# Recognition of a ParS-like toxin-binding domain by a helical minibinder

The target is an antitoxin Xre/MbcA/ParS-like toxin-binding domain-containing protein from Paraburkholderia. Every structure and every outcome described here is computed by a structure prediction model; none has been measured in an assay, and whether any of these designs really binds is unknown.

Target sequence: MAGLENYYAGDESWDNLEKLALKEYKDVPEVREISARLGENLGLACVIYATIGCGGAEWLDQKVPVLDDLRPLDCINDPVLIKRLREALMRFPV

Starting binder sequence: MSKLERLKKALDRALRFEPFPKDEPPFAVLNLLRELKKEYKNNKEFLKLLSEFESVLESFKWNMGIDLDKAKKDYKKAIKIIEKMEKATGQ

Computed backbone of the complex, before any changes:
């Protein structure tokens, strides 16, 4: 069954976005909460904050239709699903 | 293409949830907003509209992940604000 992970733009595209998000948001207090909930992943936390904004920590528990109704938290420990999450985040208007 | 037209295209692409354009750098929307703030720093009407747009954009981003019907409403609001910004700049 094909999902967003099959359209993943690749690690270079992700790393470019993550690097810029880290530069912008690494010191934002909510980002620390998001990072902790992700298992200490500051880069991903910054990208989530860049795309969702205030409330990004709450978003982690929401069933997200473009993730096939998975929560962002359901994606972080699976190498296929993390690509689904990354591709979804790259499609938000950032 | 004008910056405001690029904003409209970015929102349309996002609403249709299309792939990230490989020929665009990351943070294309953020960079457009920063450039617009700088370009029109002395235009209070434009800056007020831009602040309103940023609030609607934040709602749009949230609803894109949660509720597509609400995201469509936010999209329509955002487009109307861009049209007001076009009028405020004579575009």
């Amino acid at each position: 069954m094909a999902g967003l992970e099959n359209y993943y733009a690749g690690d270079e595209s992700w790393d470019n976005l993550e690097k810029l998000a880290l530069k912008e948001y690494k010191d934002v207090p909510e980002v620390r909460e998001i990072s902790a909930r992700l298992g200490e992943n500051l880069g991903l936390a910054c990208v989530i904050y860049a795309t969702i904004g205030c409330g990004g920590a709450e978003w982690l528990d929401q069933k997200v239709p473009v993730l096939d109704d998975l929560r962002p938290l359901d994606c972080i420990n699976d190498p296929v699903l993390i690509k689904r999450l990354r591709e979804a985040l790259m499609r938000f208007p950032v | 293409m004008s910056k405001l037209e690029r904003l409209k295209k970015a929102l349309d692409r996002a609403l249709r949830f299309e792939p990230f354009p490989k020929d665009e750098p990351p943070f294309a929307v953020l960079n457009l907003l920063r450039e617009l703030k700088k370009e029109y720093k002395n235009n209070k009407e434009f800056l007020k509209l831009l602040s309103e747009f940023e609030s609607v954009l934040e709602s749009f981003k949230w609803n894109m992940g949660i509720d597509l019907d609400k995201a469509k409403k936010d999209y329509k609001k955002a487009i109307k604000i861009i049209e007001k910004m076009e009028k405020a700049t004579g575009q």

## The Pro26 loop and the helix 3 edge

The first design carries two loop mutations, Glu18Pro and Pro26Lys. Their predicted affinity falls far short of that of the parent, the best-ranked design so far, which here is the starting binder. In the parent, Pro26 rests against target Asn16, Leu17 and Leu20, while Glu18 only grazes target Arg91. With both changed, the model settles on no reliable pose, so the new contacts cannot be read. Lysine's charge is probably a poor match for the two leucines, but the pair does not show which mutation matters more. The parent stands.

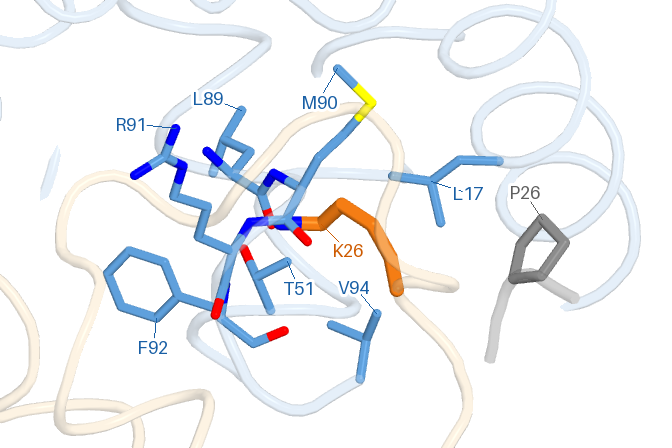
Pro26Lys laid onto the parent's pose, near target Leu17, Met90 and Val94 (old side chain gray, new one orange, target residues blue). Throughout, dashed lines are the polar contacts of just the one model drawn; the text goes by what most predictions agree on, which may be fewer bonds.

The second design changes a single residue of helix 3, Trp62Tyr. The modeled complex suggests tighter binding than the parent's. Trp62 touches target Ile52, Gly55, Glu58 and Trp59; Tyr62 keeps only Ile52. Elsewhere, the backbone of binder Gly65 gains a hydrogen bond to target Trp59, and Leu68 reaches target Pro65, while Ala28 loses its backbone pairing with target Val94 and Ile66 leaves Trp59. The smaller ring may let its neighbors settle better, though the contacts are mixed. Trp62Tyr is carried forward in the new parent.

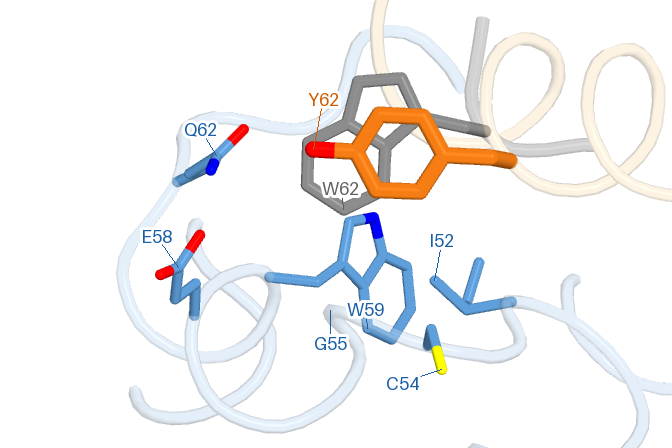
Trp62Tyr beside target Ile52, Gly55, Glu58 and Trp59.

Also in helix 3, the next mutation is Leu57Phe. This variant is predicted to lose affinity for the target. Leu57 makes only marginal contact with target Pro93, whereas Phe57 packs firmly on it. That gain comes with losses: binder Val29 no longer packs on Pro93, and Leu68 leaves target Pro65. The larger ring plausibly takes space on Pro93 that Val29 had used. The parent is unchanged.

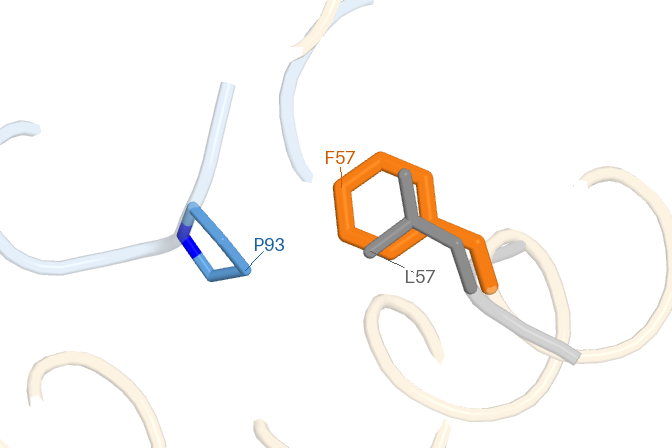
Leu57Phe at target Pro93.

Four mutations come together in the following design: Ala14Gly in helix 1, Glu58Tyr and Gly65Ser in helix 3, and Ile66Tyr in the loop after it. Its predicted binding falls far below the parent's. Gly14 keeps only slight contact with target Arg91 and Pro93, where Ala14 had packed on Pro93. Tyr58 now packs on target Gly53, Ser65 still hydrogen-bonds to target Trp59, and Tyr66 covers both Trp59 and Gln62. Ala28 regains its backbone pairing with target Val94, yet Tyr62 loses Ile52 and Leu68 loses Pro65. Two bulky tyrosines may crowd this edge, but no single mutation can be blamed. The parent remains.

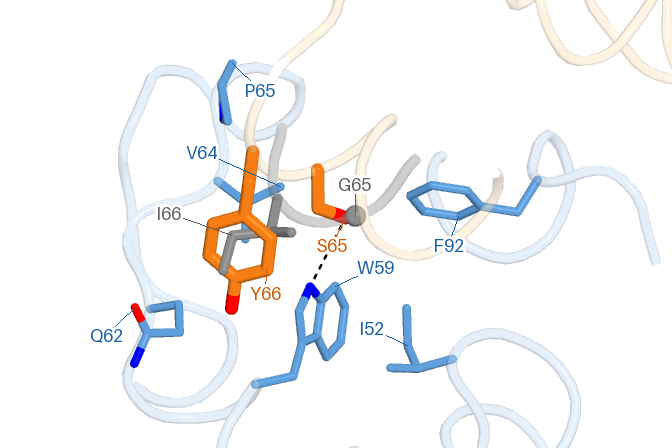
Gly65Ser and Ile66Tyr near target Trp59, Gln62 and Pro65.

## The two loop phenylalanines, Phe17 and Phe27

Phe27Ser alters the loop just before helix 2. The predicted affinity it confers trails the parent's by a wide margin. Phe27 lies among target Leu17, Leu20, Ala21, Tyr25, Ala50 and Val94, a largely nonpolar setting. With serine there, the model finds no dependable pose. A small polar side chain likely cannot replace the aromatic ring's nonpolar contact. The parent is kept.

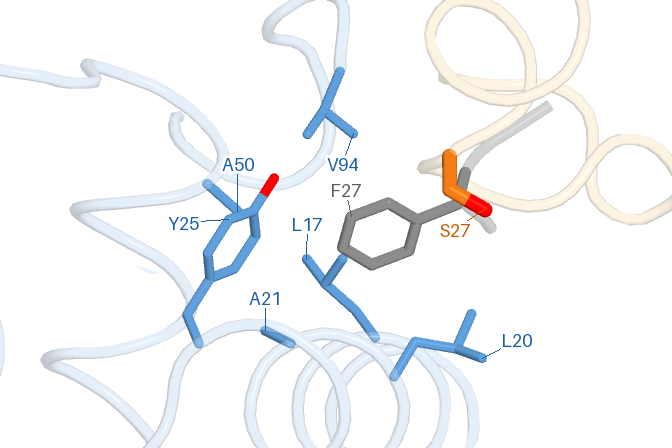
Phe27Ser among target Leu17, Leu20, Tyr25, Ala50 and Val94.

Another design combines Phe17Trp and Pro19Asp in the first loop with Lys61Glu in helix 3 and Ile66Gly beyond it. The modeled complex suggests much looser binding than the parent's. In the parent, Phe17 packs on target Leu4, Val66, Ala88, Arg91 and Phe92, and its backbone hydrogen-bonds to Arg91. Pro19 also packs on Arg91; Lys61 packs on target Thr51 and Pro93 while its side chain hydrogen-bonds to the backbone of Ala50; Ile66 touches Gln62. No trustworthy pose emerges for the variant. Replacing lysine with an acid probably forfeits the bond to Ala50, but the four effects cannot be separated. The parent holds.

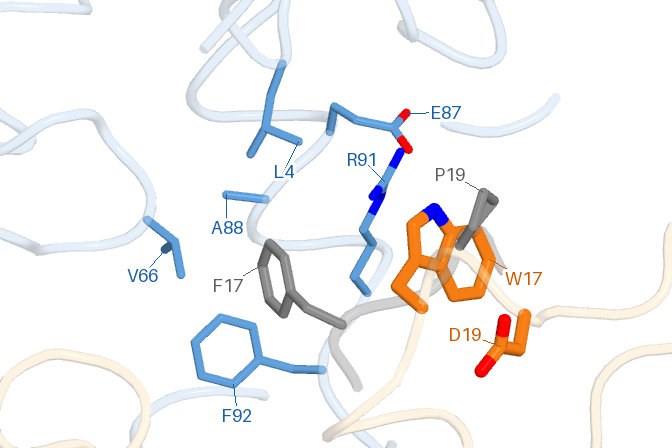
Phe17Trp and Pro19Asp laid onto the parent's pose, near target Leu4, Val66, Arg91 and Phe92.

At position 27 again, Phe27Trp keeps an aromatic side chain. The variant is nevertheless predicted to lose a great deal of affinity. Trp27 retains every target contact of Phe27 and adds Glu24. The visible costs lie elsewhere: Pro26 loses target Asn16, and Leu68 loses Pro65. These modest changes do not account for so large a drop; the extra bulk may fit this site poorly. The parent is not replaced.

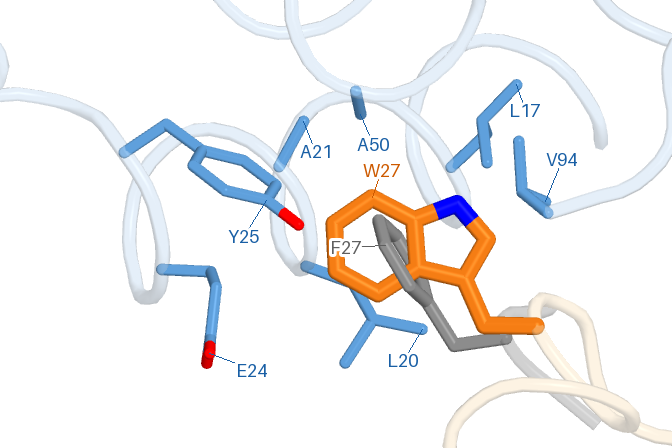
Phe27Trp among target Leu17, Leu20, Glu24, Tyr25 and Val94.

The next design joins Leu11Ala in helix 1, Phe17Ile and Phe27Leu in the loops, and Tyr62Phe in helix 3. Its predicted binding is far weaker than the parent's. Leu11 only skims target Pro93, and Tyr62 packs on Ile52, but Phe17 and Phe27 each hold a broad set of target contacts. The model gives no reliable pose for the variant. Losing both aromatic loop side chains at once is a plausible cause, though the other two mutations may contribute. The parent stays.

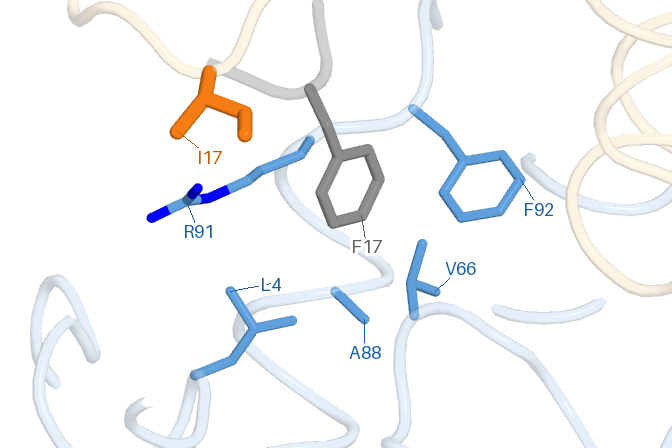
Phe17Ile laid onto the parent's pose, near target Leu4, Val66, Ala88, Arg91 and Phe92.

## The Pro93–Val94 contact on helices 2 and 3

Phe60Ser sits in helix 3. The predicted affinity it confers trails the parent's. Phe60 packs on target Pro93; Ser60 makes no steady contact with the target, and Val29 loses its packing on Pro93 as well. Serine is probably too small and polar to cover the proline. The parent carries on.

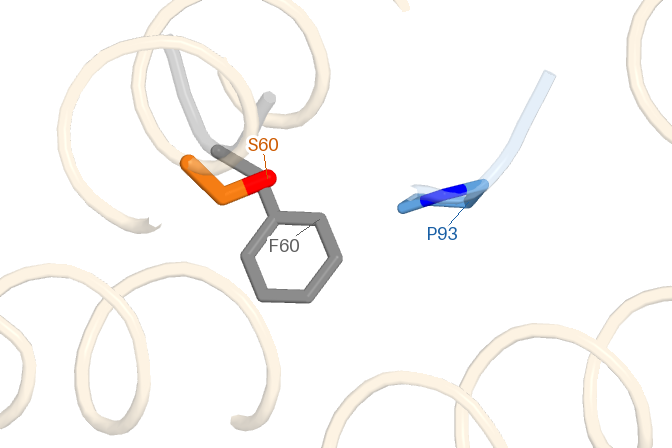
Phe60Ser at target Pro93.

In helix 2, Val29Ile adds one carbon to a nonpolar side chain. The modeled complex suggests looser binding than the parent's. Ile29 still packs on target Pro93 and Val94, and even gains a backbone-to-backbone hydrogen bond with Val94. The contacts therefore do not explain the loss; a slightly oversized side chain is one possibility. The parent is retained.

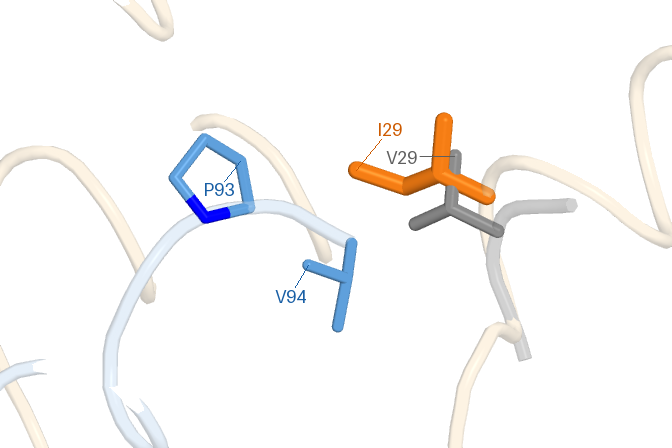
Val29Ile at target Pro93 and Val94.

At the same position, Val29Thr swaps a methyl group for a hydroxyl. This variant is predicted to lose much of its affinity. Thr29 forms the backbone hydrogen bond with target Val94, but its packing on Pro93 and Val94 disappears. Phe27 gains target Glu24, while Leu68 gives up Pro65. The added polarity probably suits this nonpolar patch less well than valine does. The parent persists.

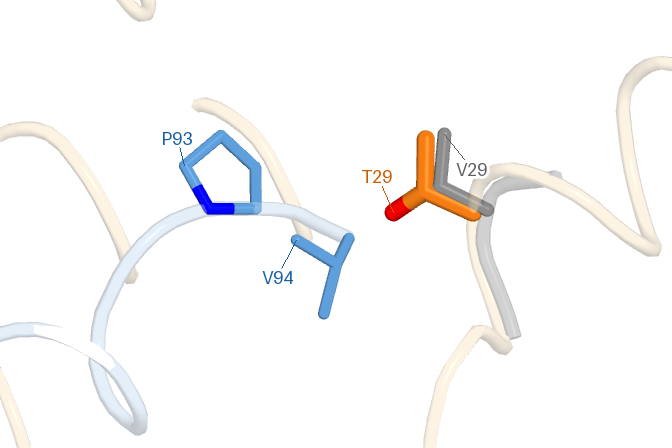
Val29Thr at target Pro93 and Val94.

## The loop ends and helix 1

Two loop mutations, Phe20Tyr and Ile66Ser, are tested together. The variant's predicted binding outperforms the parent's. Residue 20 makes only marginal contact with target Met90 before and after. Ile66 packs on target Gln62, whereas Ser66 merely skims Gln62 and Pro65. The contacts do not explain the gain, although a polar serine may be more comfortable than isoleucine beside Gln62. Neither mutation can be credited alone, and both enter the new parent.

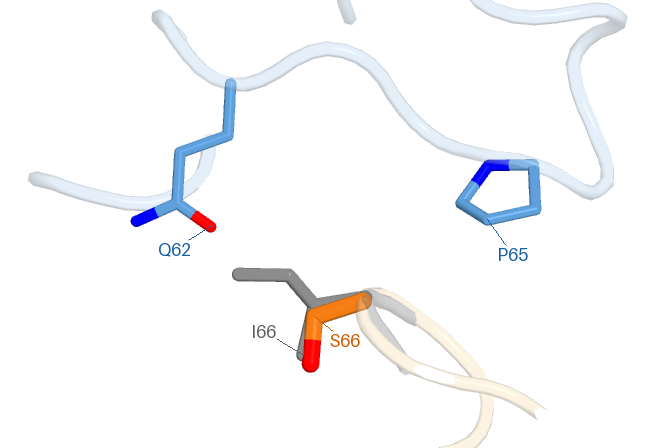
Ile66Ser near target Gln62 and Pro65.

Leu15His in helix 1 is paired with Leu57Phe in helix 3. Their predicted affinity is about equal to the parent's. Residue 15 has no steady target contact in either form. Phe57 packs on target Pro93, where Leu57 had little hold, and Leu68 gains Val66; in exchange, Val29 loses Pro93. One nonpolar contact with the proline seems to replace another. With no clear gain, the parent stands.

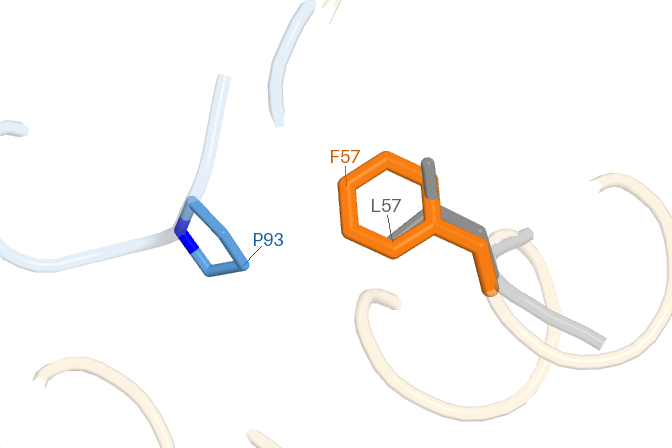
Leu57Phe at target Pro93, in the design that also carries Leu15His.

The next design brings together Asp12Glu, Ala14Gly and Leu15His in helix 1 with Tyr20Pro in the loop. The modeled complex suggests tighter binding than the parent's. Residues 12 and 15 touch nothing steadily, and Pro20, like Tyr20, only brushes target Met90. Gly14 retreats to slight contact with target Arg91 and Pro93, while Met64 gains packing on Pro93 and Lys61 loses Thr51. The smaller glycine may leave Met64 more room at the proline, but the credit cannot be divided. All four mutations enter the new parent.

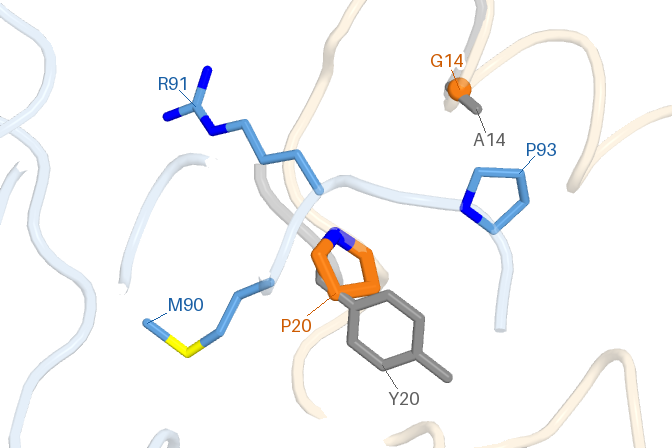
Ala14Gly and Tyr20Pro near target Met90, Arg91 and Pro93.

## Helix 3 and the loops together

Ala10Leu, Glu39Ser, Leu57Phe and Gly65Ala span three helices. The variant is predicted to lose affinity relative to the parent. Residue 39 has no steady contact in either form, and Leu10 loses the slight touch Ala10 had on target Pro93. Phe57 packs on Pro93; Ala65 keeps its backbone hydrogen bond to Trp59 and packs on Trp59 and Phe92. Arg13 and Pro20 also gain contacts with target Arg91. Against this, Phe17 loses Leu4, Pro26 loses Asn16 and Val29 loses Pro93. The added bulk may disturb these established contacts, but its source is not isolated. The parent remains.

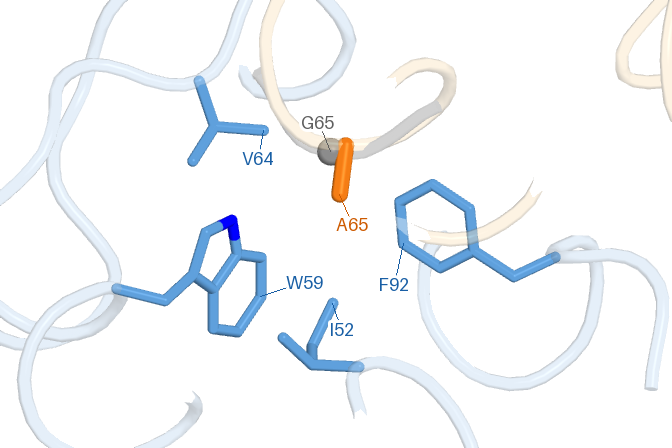
Gly65Ala near target Ile52, Trp59, Val64 and Phe92.

A further design unites Phe17Ala, Ala28Gln, Glu58Asp and Met64Val. Its predicted binding is far inferior to the parent's. Ala17 keeps the backbone hydrogen bond to target Arg91 but loses all the packing of Phe17. Val64 holds Phe92 but not Pro93, and Lys61 trades Pro93 for Thr51. Gln28 gains a backbone pairing with target Val94 as Leu30 loses its own; Asp58 remains marginal, and Tyr62 gains a hydrogen bond to Gln62. The loss of nonpolar surface at position 17 is a likely contributor, not a proven sole cause. The parent endures.

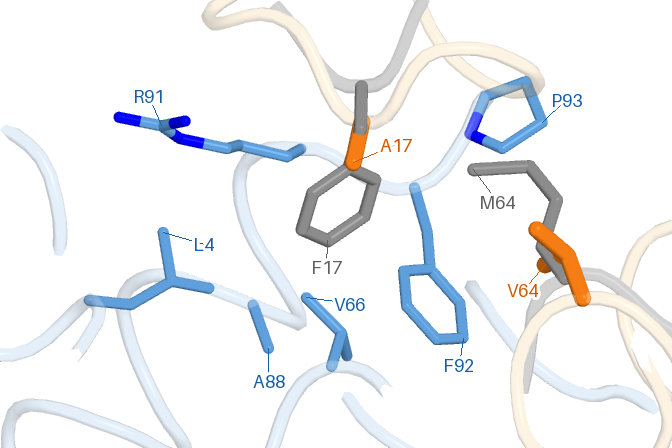
Phe17Ala and Met64Val near target Leu4, Val66, Arg91, Phe92 and Pro93.

Glu18Arg, Phe27Glu, Lys61Tyr and Tyr62Arg are then combined. The predicted affinity they confer lies far below the parent's. Glu18 barely meets target Arg91, but Phe27 fills its nonpolar site, Lys61 hydrogen-bonds to the backbone of Ala50 and packs on Pro93, and Tyr62 packs on Ile52. The variant has no reliable pose. A charged glutamate in place of Phe27 is probably ill suited to its nonpolar neighbors, though the other changes may matter too. The parent is kept.

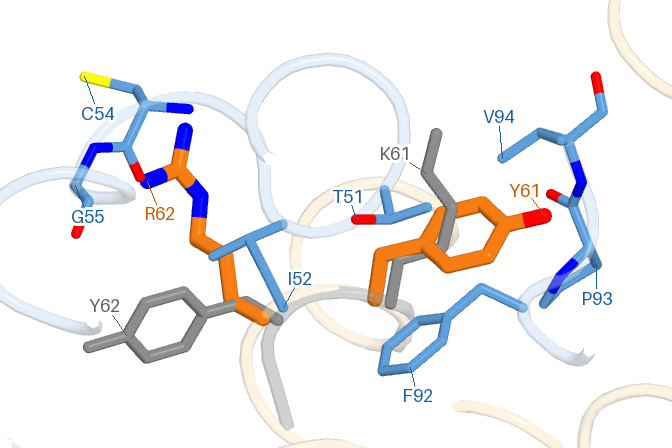
Lys61Tyr and Tyr62Arg laid onto the parent's pose, near target Thr51, Ile52, Gly55 and Pro93.

Phe17Ile and Pro26Tyr change two contacting loop positions. The modeled complex suggests much looser binding than the parent's. Ile17 keeps the backbone hydrogen bond to target Arg91 and packs on Val66 and Arg91, but loses Leu4, Ala88 and Phe92. Tyr26 retains Asn16, Leu17 and Leu20 and adds a side-chain hydrogen bond to the backbone of Ser13. Tyr62 gains contacts with Gly55 and Gln62; Lys61 gains Thr51, but both it and Met64 lose Pro93. Isoleucine probably covers less of the Phe17 site, yet Pro26Tyr may share the blame. The parent is unchanged.

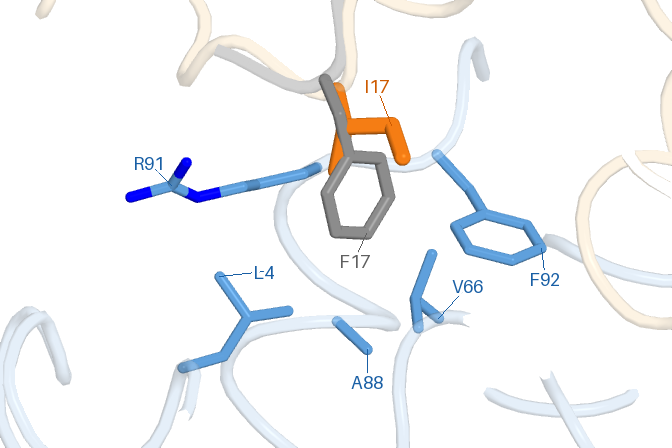
Phe17Ile near target Leu4, Val66, Ala88, Arg91 and Phe92.

Pro20Ile, Pro26Ala, Ala28Thr and Met64Asp form another combination. The variant is predicted to lose a great deal of affinity. Pro20 and Ala28 make only slight contact with target Met90 and Val94, respectively, whereas Pro26 packs on Asn16, Leu17 and Leu20, and Met64 on Phe92 and Pro93. No dependable pose results. Aspartate's charge is probably unwelcome beside Phe92 and Pro93, but the mutations are not separated. The parent stands.

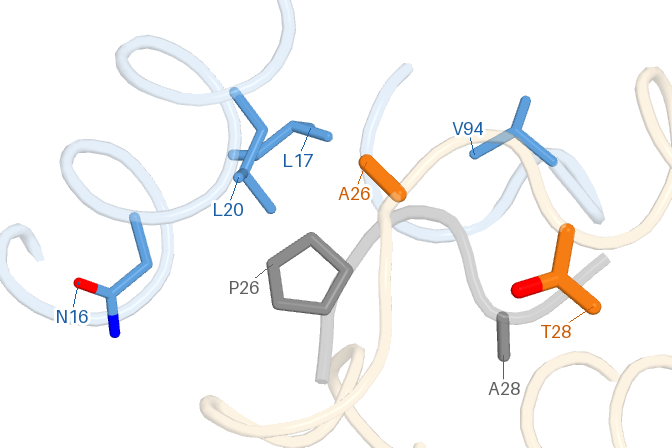
Pro26Ala and Ala28Thr near target Asn16, Leu17, Leu20 and Val94.

## The final interface

The best design overall is the parent that emerged from the Asp12Glu, Ala14Gly, Leu15His and Tyr20Pro combination. It also carries Trp62Tyr and Ile66Ser, and is predicted to bind far better than the starting binder.

Final binder sequence: MSKLERLKKALERGHRFEPPPKDEPPFAVLNLLRELKKEYKNNKEFLKLLSEFESVLESFKYNMGSDLDKAKKDYKKAIKIIEKMEKATGQ

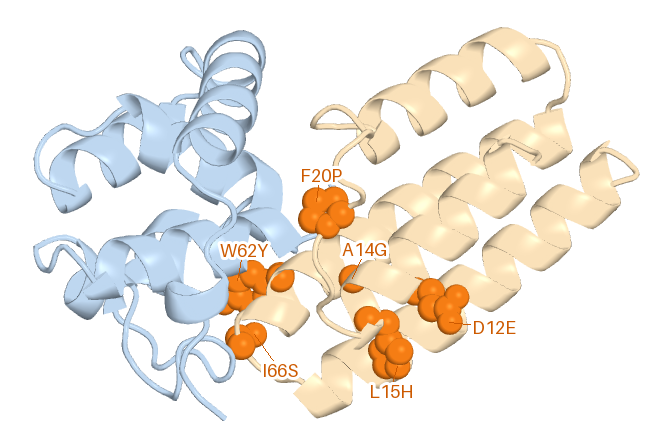
The final complex, with the target pale blue, the binder pale orange and the side chains that differ from the start shown as orange spheres.

## What this target wants from a binder

The predictions favor a binder that presents nonpolar side chains of well-matched size. Position 27 carries the clearest lesson: phenylalanine is preferred among target Leu17, Leu20, Ala21, Tyr25, Ala50 and Val94, and serine and tryptophan each cost much when tested alone. Phenylalanine is also favored at 17, against Leu4, Val66, Ala88, Arg91 and Phe92, though every replacement there came with other mutations.

Around target Pro93 and Val94, valine at 29 is favored over both isoleucine and threonine, and phenylalanine at 60 over serine. Leucine at 57 is the safer choice: phenylalanine gains Pro93 but is worse alone, and no better than level in combination. Methionine at 64 and proline at 26 fit their nonpolar surroundings, but the evidence against their replacements is shared with other changes. The same doubt applies to keeping lysine at 61, which bonds to the backbone of Ala50.

At 62, tyrosine is favored over tryptophan; phenylalanine and arginine appeared only in failing combinations. Serine at 66 and the changes at 12, 14, 15 and 20 belong to improved combinations, so their separate worth is unknown. What to avoid, on these predictions, is polarity or excess bulk at 27 and 29, and any assumption that more contacts mean tighter binding.